# Shaping a nanobody against a bacterial adenylate cyclase

An arginine stands out on one strand of this bacterial adenylate cyclase, a charged side chain beside a patch of phenylalanine, isoleucine and valine. This is where our binder, a nanobody, sits. Every structure and outcome here comes from computation, and nothing has been measured.

The target sequence: MPSNIEIKARLSNPQRQHALAQQLADGPAVIIPQRDTFFPCPQGRLKLREFPGADAPAELILYRRADQPGPKQSEYQILAMPQPEESRAFLSAALGTLRTVRKTRTLYMRGQTRIHLDEVEGLGSFLELEVVLREGQTAADGQAVAEELLRLLEIPADALISGAYADLLAAQAAT

The starting nanobody: QVQLQESGGGLVQPGGSLRLSCAASGTLVWLHNMGWYRQAPGKERELVASIKVDGKLNYAESVEGRFTISRDNVKNTLYLQMNSLKPEDTAMYYCRDESKNSWGQGTQVTVSS

Predicted complex (target, then binder):
């Protein structure tokens, strides 16, 4: 059973996409600083997402990778971690760390879609769409919603990417 | 998956108070538009109160000044404080993650003498 359709793109002119996203959004943007710490995991990808400056739990996220570019379904589990710094220290001591990704996420809500415009330290600007399937919708229905939003946001097909930011940072460092 | 579990309903006299809780898992409530809805017998489900990701609050006219929606980000819980309860507040109350279109199972509130 599909849960969400997710798509990522690299942005060369993020100011344009911010303007378009704000026009499409149901309300004002929300700014969310994030620190993602990735850990070795035999069952997929494991990361702890912290929210610097917020008095809020971290998210411990386990998901299987999808290596295809374009809109795709994702499977993940999230646990709230009430003590983010202790959780990071514990997991780092137990598992080691693979990479840390720091970003500022700007969230625009539109209908069933979360539009994320991310500024990622060391990588640049990105867009991430999360289309939450409504009851009775298929993956194809969600893909159509995502493709319409890509068109409205002026995202060309050659801007689509499939990798996690952690992988892109690792590839960049391997010169 | 998002899971929402309401609690805190019950029987109360007119003029009394109750506090409803909605414990969330599979999501963080501070990152989603959240709301409380109610459905009385024979009526359609209606919005009671909502809290947006930007913190903006909205209340149905019939409850404004008596009910307060809030969230505890650390406990990942949404609340509805209901004061000065009236018989017309009798309904099943539902927590909803509006950003994911997910509903809880509901908790019954009954106001009678």
């Amino acid at each position: 059973m599909p849960s969400n359709i997710e798509i990522k793109a690299r942005l060369s002119n993020p100011q344009r996409q911010h303007a378009l996203a704000q026009q499409l959004a149901d309300g004002p943007a929300v700014i969310i600083p994030q620190r993602d710490t990735f850990f070795p995991c035999p069952q997929g990808r494991l990361k702890l997402r912290e929210f610097p400056g917020a008095d809020a739990p971290a998210e411990l996220i386990l998901y299987r990778r999808a290596d295809q570019p374009g809109p795709k379904q994702s499977e993940y589990q999230i646990l709230a971690m009430p003590q983010p710094e202790e959780s990071r220290a514990f997991l780092s001591a137990a598992l080691g760390t693979l990479r840390t990704v720091r970003k500022t996420r700007t969230l625009y809500m539109r209908g069933q879609t979360r539009i994320h415009l991310d500024e990622v330290e060391g990588l640049g600007s990105f867009l991430e769409l999360e289309v939450v399937l409504r009851e009775g919708q298929t993956a194809a229905d969600g893909q159509a919603v995502a493709e319409e939003l890509l068109r409205l946001l002026e995202i060309p097909a050659d801007a689509l990417i499939s990798g996690a930011y952690a992988d892109l940072l690792a590839a960049q460092a391997a010169t | 998956q998002v899971q929402l579990q309401e609690s805190g309903g019950g029987l109360v006299q007119p003029g009394g108070s109750l506090r409803l809780s909605c414990a969330a898992s599979g999501t963080l409530v501070w990152l989603h538009n959240m709301g409380w809805y109610r459905q009385a017998p024979g009526k359609e489900r209606e919005l009671v109160a909502s809290i947006k990701v930007d913190g903006k609050l909205n209340y149905a006219e019939s409850v404004e000044g008596r009910f307060t929606i809030s969230r505890d980000n650390v406990k990942n819980t949404l609340y509805l404080q209901m004061n000065s309860l009236k018989p017309e507040d009798t309904a099943m109350y539902y927590c909803r993650d509006e950003s994911k279109n997910s509903w809880g199972q509901g908790t019954q509130v009954t106001v009678s003498s």

Numbering runs sequentially along each chain and follows no antibody scheme. At the start, the binder's Leu28, Trp30 and Leu31 in CDR1 gather around target Phe51, while its His32 and the backbone of Leu31 hydrogen-bond to that arginine, Arg114. CDR2 rests near target Val30, and CDR3 near target Val132. Each step makes one change to the working design, the best so far, and is judged against it.

## Asparagine 101 to glutamate

The binder's Asn101, in CDR3, has no lasting contact with the target. What happens with a longer, negatively charged side chain?

The design ranks better, and the change is kept. Glu101 lies against target Val132 and Arg134, so the gain probably comes from an idle position now reaching the surface. The opposite charges need not be the reason.

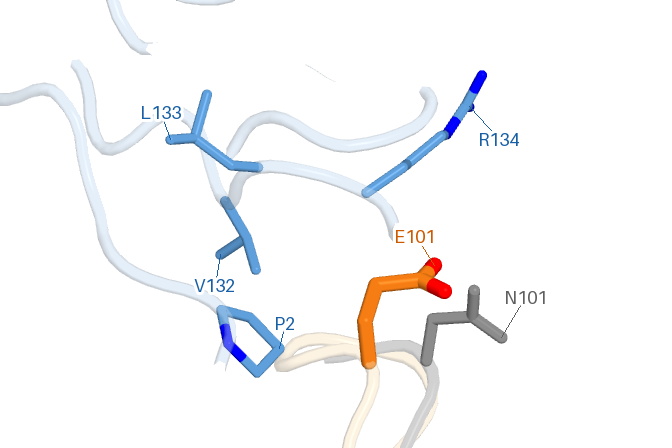
Asparagine 101 (gray) to glutamate (orange), with target Val132, Leu133 and Arg134 in blue. These views use one predicted model apiece and draw its polar contacts as dashes; the text counts only contacts that most of the models share.

## Aspartate 54 to glycine

In CDR2, the binder's Asp54 rests on target Pro28. Does removing its side chain matter?

The ranking hardly moves, so Asp54 stays. Gly54 only grazes target Val30, while in CDR3 Lys100 meets target Val132 and Glu101 forms a salt bridge with target Arg134. The aspartate seems to contribute little.

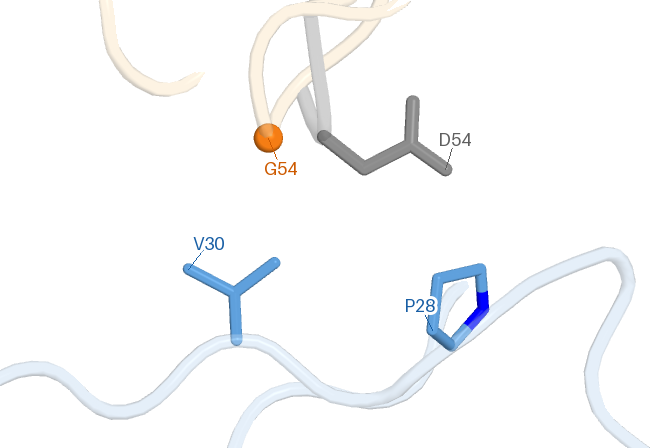
Aspartate 54 to glycine, beside target Pro28 and Val30.

## Lysine 100 to arginine

Lys100 in CDR3 hydrogen-bonds to target Tyr76 and makes a salt bridge with target Glu130. How does a different positive residue fare?

It ranks better, and Arg100 joins the working design. Yet it loses both bonds and merely brushes target Pro2, Tyr76 and Val132. The contacts do not explain this gain.

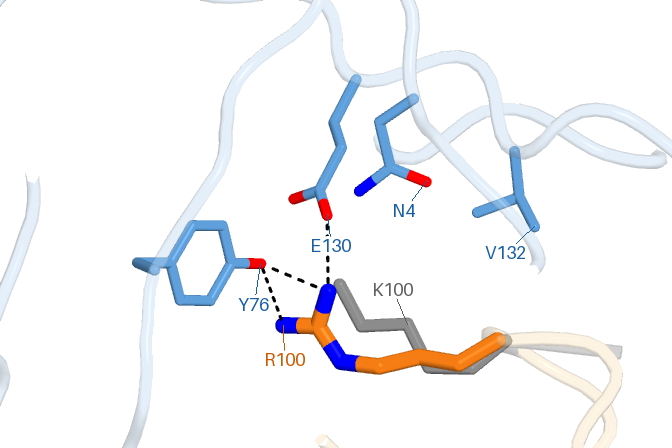
Lysine 100 to arginine, with target Tyr76, Glu130 and Val132.

## Arginine 100 to aspartate

If the binder's Arg100 only skims target Pro2, Tyr76 and Val132, what does reversing its charge do?

The result ranks worse, and arginine remains. Asp100 faintly touches target Pro2 and Val132. Elsewhere, the binder's His32 loses its bond to target Arg114, and its Asp54 leaves target Pro28. Repulsion from nearby target Glu130 is a plausible cause.

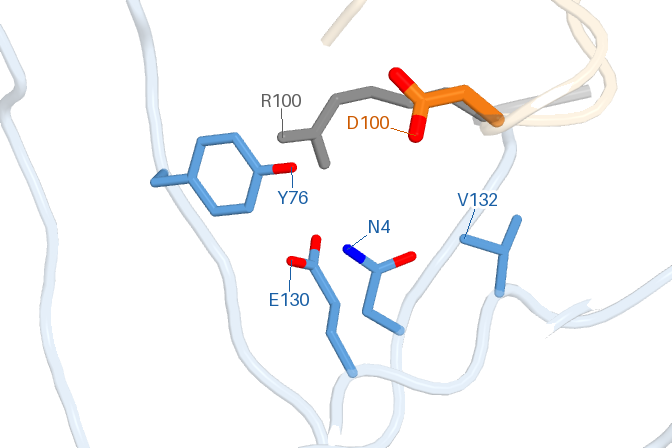
Arginine 100 to aspartate, near target Tyr76, Glu130 and Val132.

## Tryptophan 30 to leucine

Trp30 in CDR1 lies against target Phe51, Ala54 and Ala56. What follows when a smaller hydrophobic residue takes its place?

This design ranks far worse, so Trp30 stays. The nanobody can no longer be placed reliably on the target, leaving no new contacts to read. The broad indole ring probably provides an anchor that leucine cannot match.

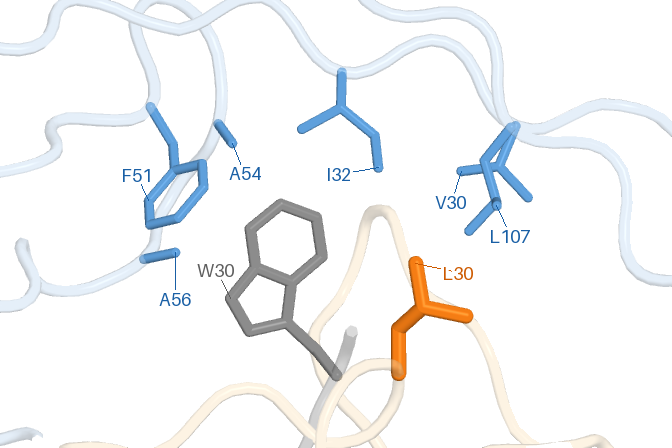
Tryptophan 30 to leucine, with target Phe51, Ala54 and Ala56.

## Aspartate 54 to tryptophan

Back in CDR2, Asp54 still sits on target Pro28. What would a large aromatic side chain do here?

It ranks far better, and Trp54 is carried forward. The ring spreads over the target's loop at Asp26, Gly27 and Pro28 and reaches Met109 on a strand. Flat rings suit proline and the exposed backbone around glycine, so tryptophan likely buries surface that aspartate and glycine leave open.

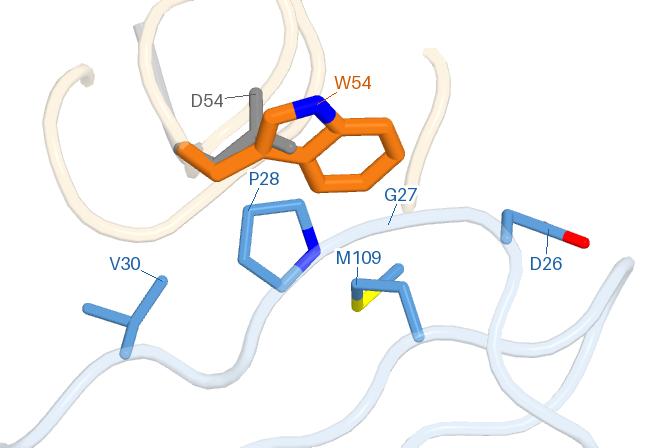
Aspartate 54 to tryptophan, with target Asp26, Gly27, Pro28 and Met109.

## Histidine 32 to aspartate

His32 in CDR1 hydrogen-bonds to target Arg114. What if that arginine is offered a negative partner?

The design ranks far worse, and histidine is retained. Asp32 does form the salt bridge and also touches target Met109, but the nanobody shifts. Its Ser99 gains a backbone hydrogen bond to target Arg134 and its Arg100 settles on target Val132, while its Leu28 comes away from target Phe51, Pro57 and Glu59. That lost packing probably outweighs the gains.

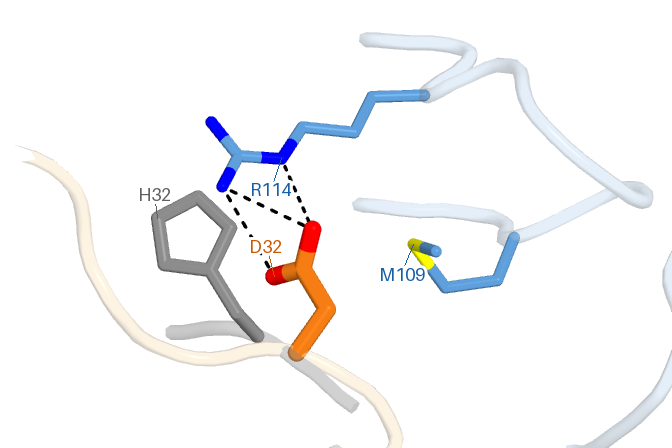
Histidine 32 to aspartate, beside target Met109 and Arg114.

## Leucine 31 to phenylalanine

Leu31 in CDR1 nestles against target Ile32 and Phe51, with its backbone bonded to target Arg114. How does an aromatic ring compare?

Far worse is how it ranks, and the change is dropped. Phe31 keeps the same partners and the backbone bond, so the contacts alone give no explanation. The rigid ring may be too bulky for this spot.

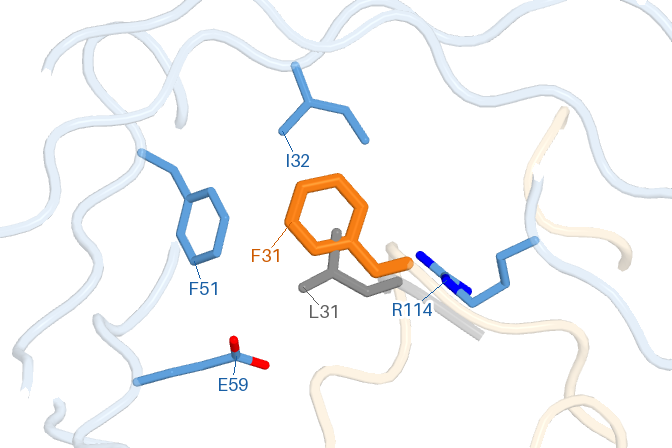
Leucine 31 to phenylalanine, with target Ile32, Phe51 and Arg114.

## Leucine 31 to valine

And if the binder's Leu31, set against target Ile32 and Phe51, becomes smaller instead?

Valine ranks worse, so leucine stays. Val31 keeps target Ile32 and the backbone bond to Arg114 but no longer reaches Phe51. The binder's Trp30 picks up target Ile32, and its Glu101 target Val132, without making up the difference. Leucine appears to offer enough reach without excess bulk.

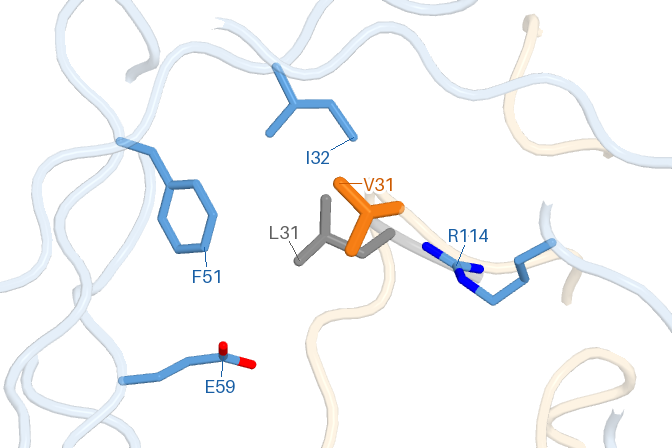
Leucine 31 to valine, with target Ile32, Phe51 and Arg114.

## Glutamate 101 to glutamine

The binder's Glu101 leans on target Arg134. What happens if the shape is preserved and the charge removed?

The two rank about level, and Glu101 stays. Gln101 still lies against target Arg134 and adds a hydrogen bond to the backbone of target Leu133. The negative charge looks dispensable.

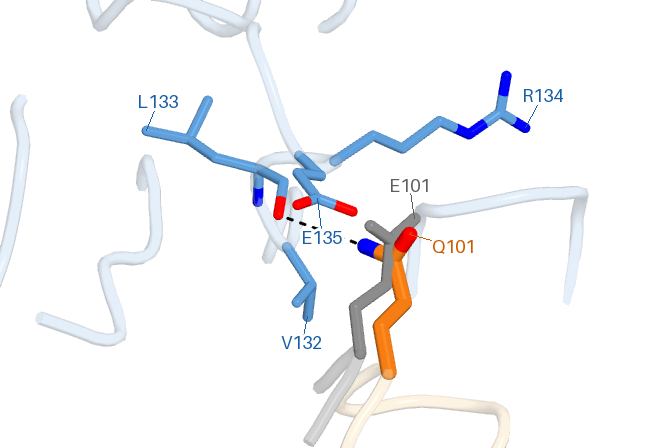
Glutamate 101 to glutamine, near target Leu133 and Arg134.

## Arginine 100 to glutamine

The binder's Arg100 now makes glancing contact with target Pro2, Tyr76, Ile78 and Val132. How does a neutral polar residue do?

It ranks about the same, leaving the working design as it is. Gln100 grazes target Pro2 and Val132, and the bond from binder His32 to target Arg114 disappears. Avoiding a negative charge here may matter more than carrying a positive one.

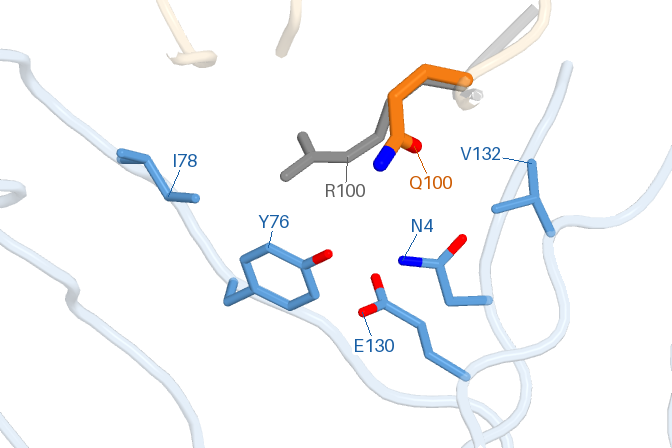
Arginine 100 to glutamine, with target Tyr76, Ile78 and Val132.

## Tryptophan 54 to asparagine

The binder's Trp54 covers target Asp26, Gly27, Pro28 and Met109. What does a small, uncharged amide do in its place?

The design ranks far worse, and Trp54 is kept. Asn54 scarcely reaches target Pro28 and Val30. The binder's Val53 also loses target Leu107 and Met109, and its Leu31 loses target Ile32. This suggests that tryptophan's benefit comes from its large surface, which may help seat its neighbours, rather than from removing aspartate's charge.

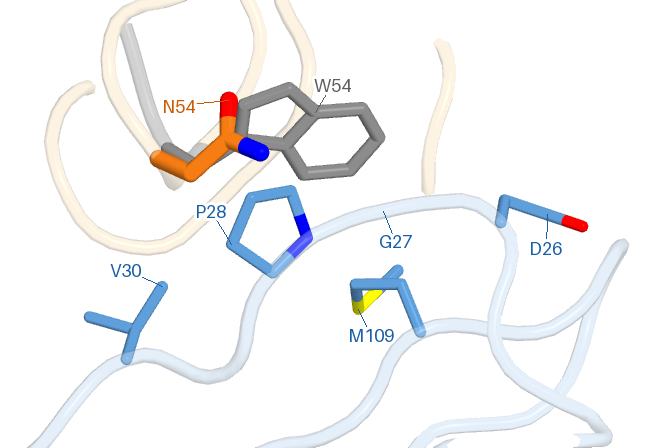
Tryptophan 54 to asparagine, with target Asp26, Gly27, Pro28, Val30 and Met109.

## Histidine 32 to glutamine

Consider again the hydrogen bond from binder His32 to target Arg114. What comes of putting a neutral amide there?

The ranking is essentially unchanged, and His32 remains. Gln32 bonds to the same arginine. Set beside the aspartate result, this suggests that a neutral hydrogen-bonding partner suits the position.

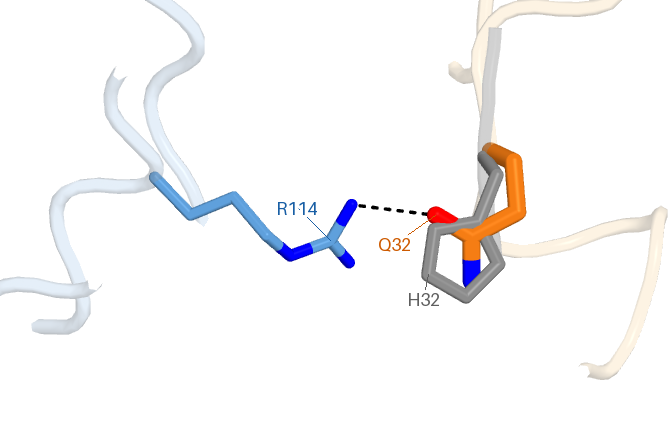
Histidine 32 to glutamine, beside target Arg114.

## Glycine 26 to isoleucine

Gly26 in CDR1 just brushes target Ile78. What does adding a branched hydrophobic side chain bring?

The design ranks much as before, so glycine stays. Ile26 presses on target Ile78, while target Ala80 gains a backbone-to-backbone hydrogen bond with binder Ser25 and contact with binder Leu28. However, the binder's His32 lets go of target Arg114, and its Val53 of target Leu107. The gains and losses may cancel.

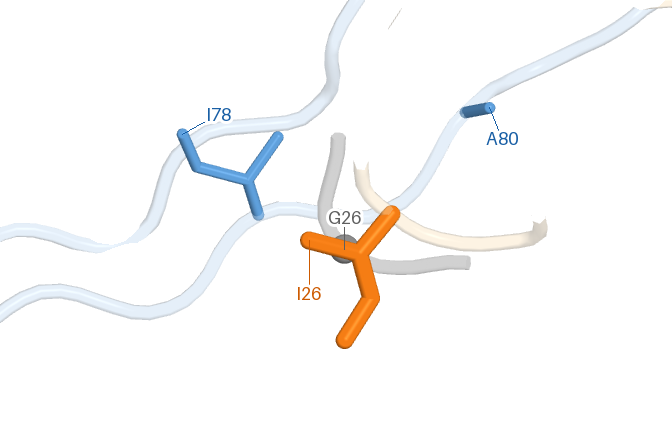
Glycine 26 to isoleucine, near target Ile78 and Ala80.

## Glutamate 101 to leucine

The binder's Glu101 rests against target Arg134. Does it matter whether this side chain is polar at all?

Leucine ranks about the same and is not adopted. It lies on target Val132 and Arg134, while binder His32 loses its bond to target Arg114. Nonpolar contact apparently serves as well as charge here.

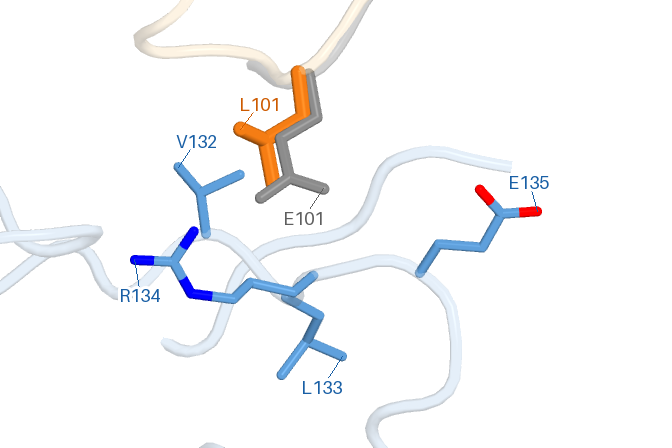
Glutamate 101 to leucine, with target Val132 and Arg134.

## Glutamate 101 to aspartate

What if the binder's Glu101, still on target Arg134, keeps its charge but is shortened by one carbon?

The ranking holds steady, and Glu101 stays. Asp101 lightly touches target Arg134 and Glu135. The position seems tolerant, though such faint contact does not fully explain why aspartate matches glutamate when the similarly sized asparagine ranks worse in the starting design.

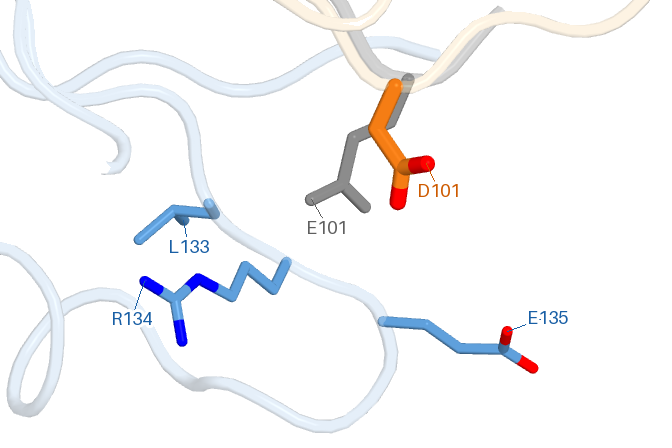
Glutamate 101 to aspartate, near target Arg134 and Glu135.

## The resulting design

The best design overall: QVQLQESGGGLVQPGGSLRLSCAASGTLVWLHNMGWYRQAPGKERELVASIKVWGKLNYAESVEGRFTISRDNVKNTLYLQMNSLKPEDTAMYYCRDESRESWGQGTQVTVSS

It carries asparagine 101 to glutamate, lysine 100 to arginine and aspartate 54 to tryptophan. It ranks far better than the start, and its interface is predicted with confidence.

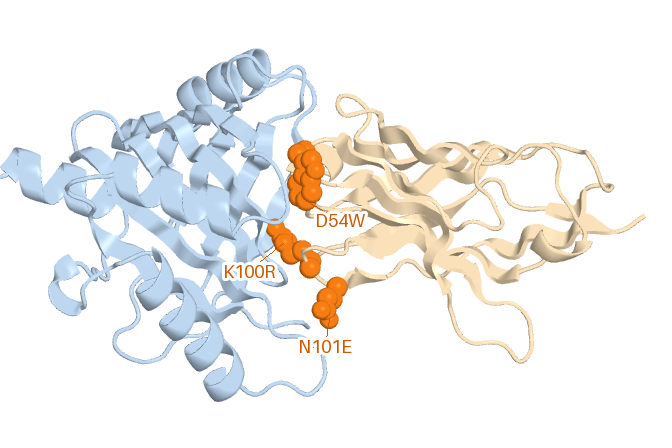
The whole final complex, with the target pale blue, the binder pale orange and the changed side chains Trp54, Arg100 and Glu101 as orange spheres.

## What does this target want?

The predictions favor well-fitted hydrophobic side chains in CDR1 and CDR2. The binder's Leu28, Trp30 and Leu31 surround target Phe51, with tryptophan preferred to leucine at 30, and leucine to both phenylalanine and valine at 31. The binder's Val53 lies on target Val30, Leu107 and Met109, and a large aromatic at binder position 54 covers the target's Pro28 loop.

Target Arg114 is best met by the backbone of binder residue 31 and a neutral polar side chain, histidine or glutamine, at 32. CDR3 is more forgiving: arginine or glutamine serves at 100, and glutamate, glutamine, leucine or aspartate at 101.

On the binder, the predictions argue against shrinking either interface tryptophan, resizing Leu31, or placing aspartate at 32 or 100. A new salt bridge is not expected to strengthen binding if it costs the packing around target Phe51.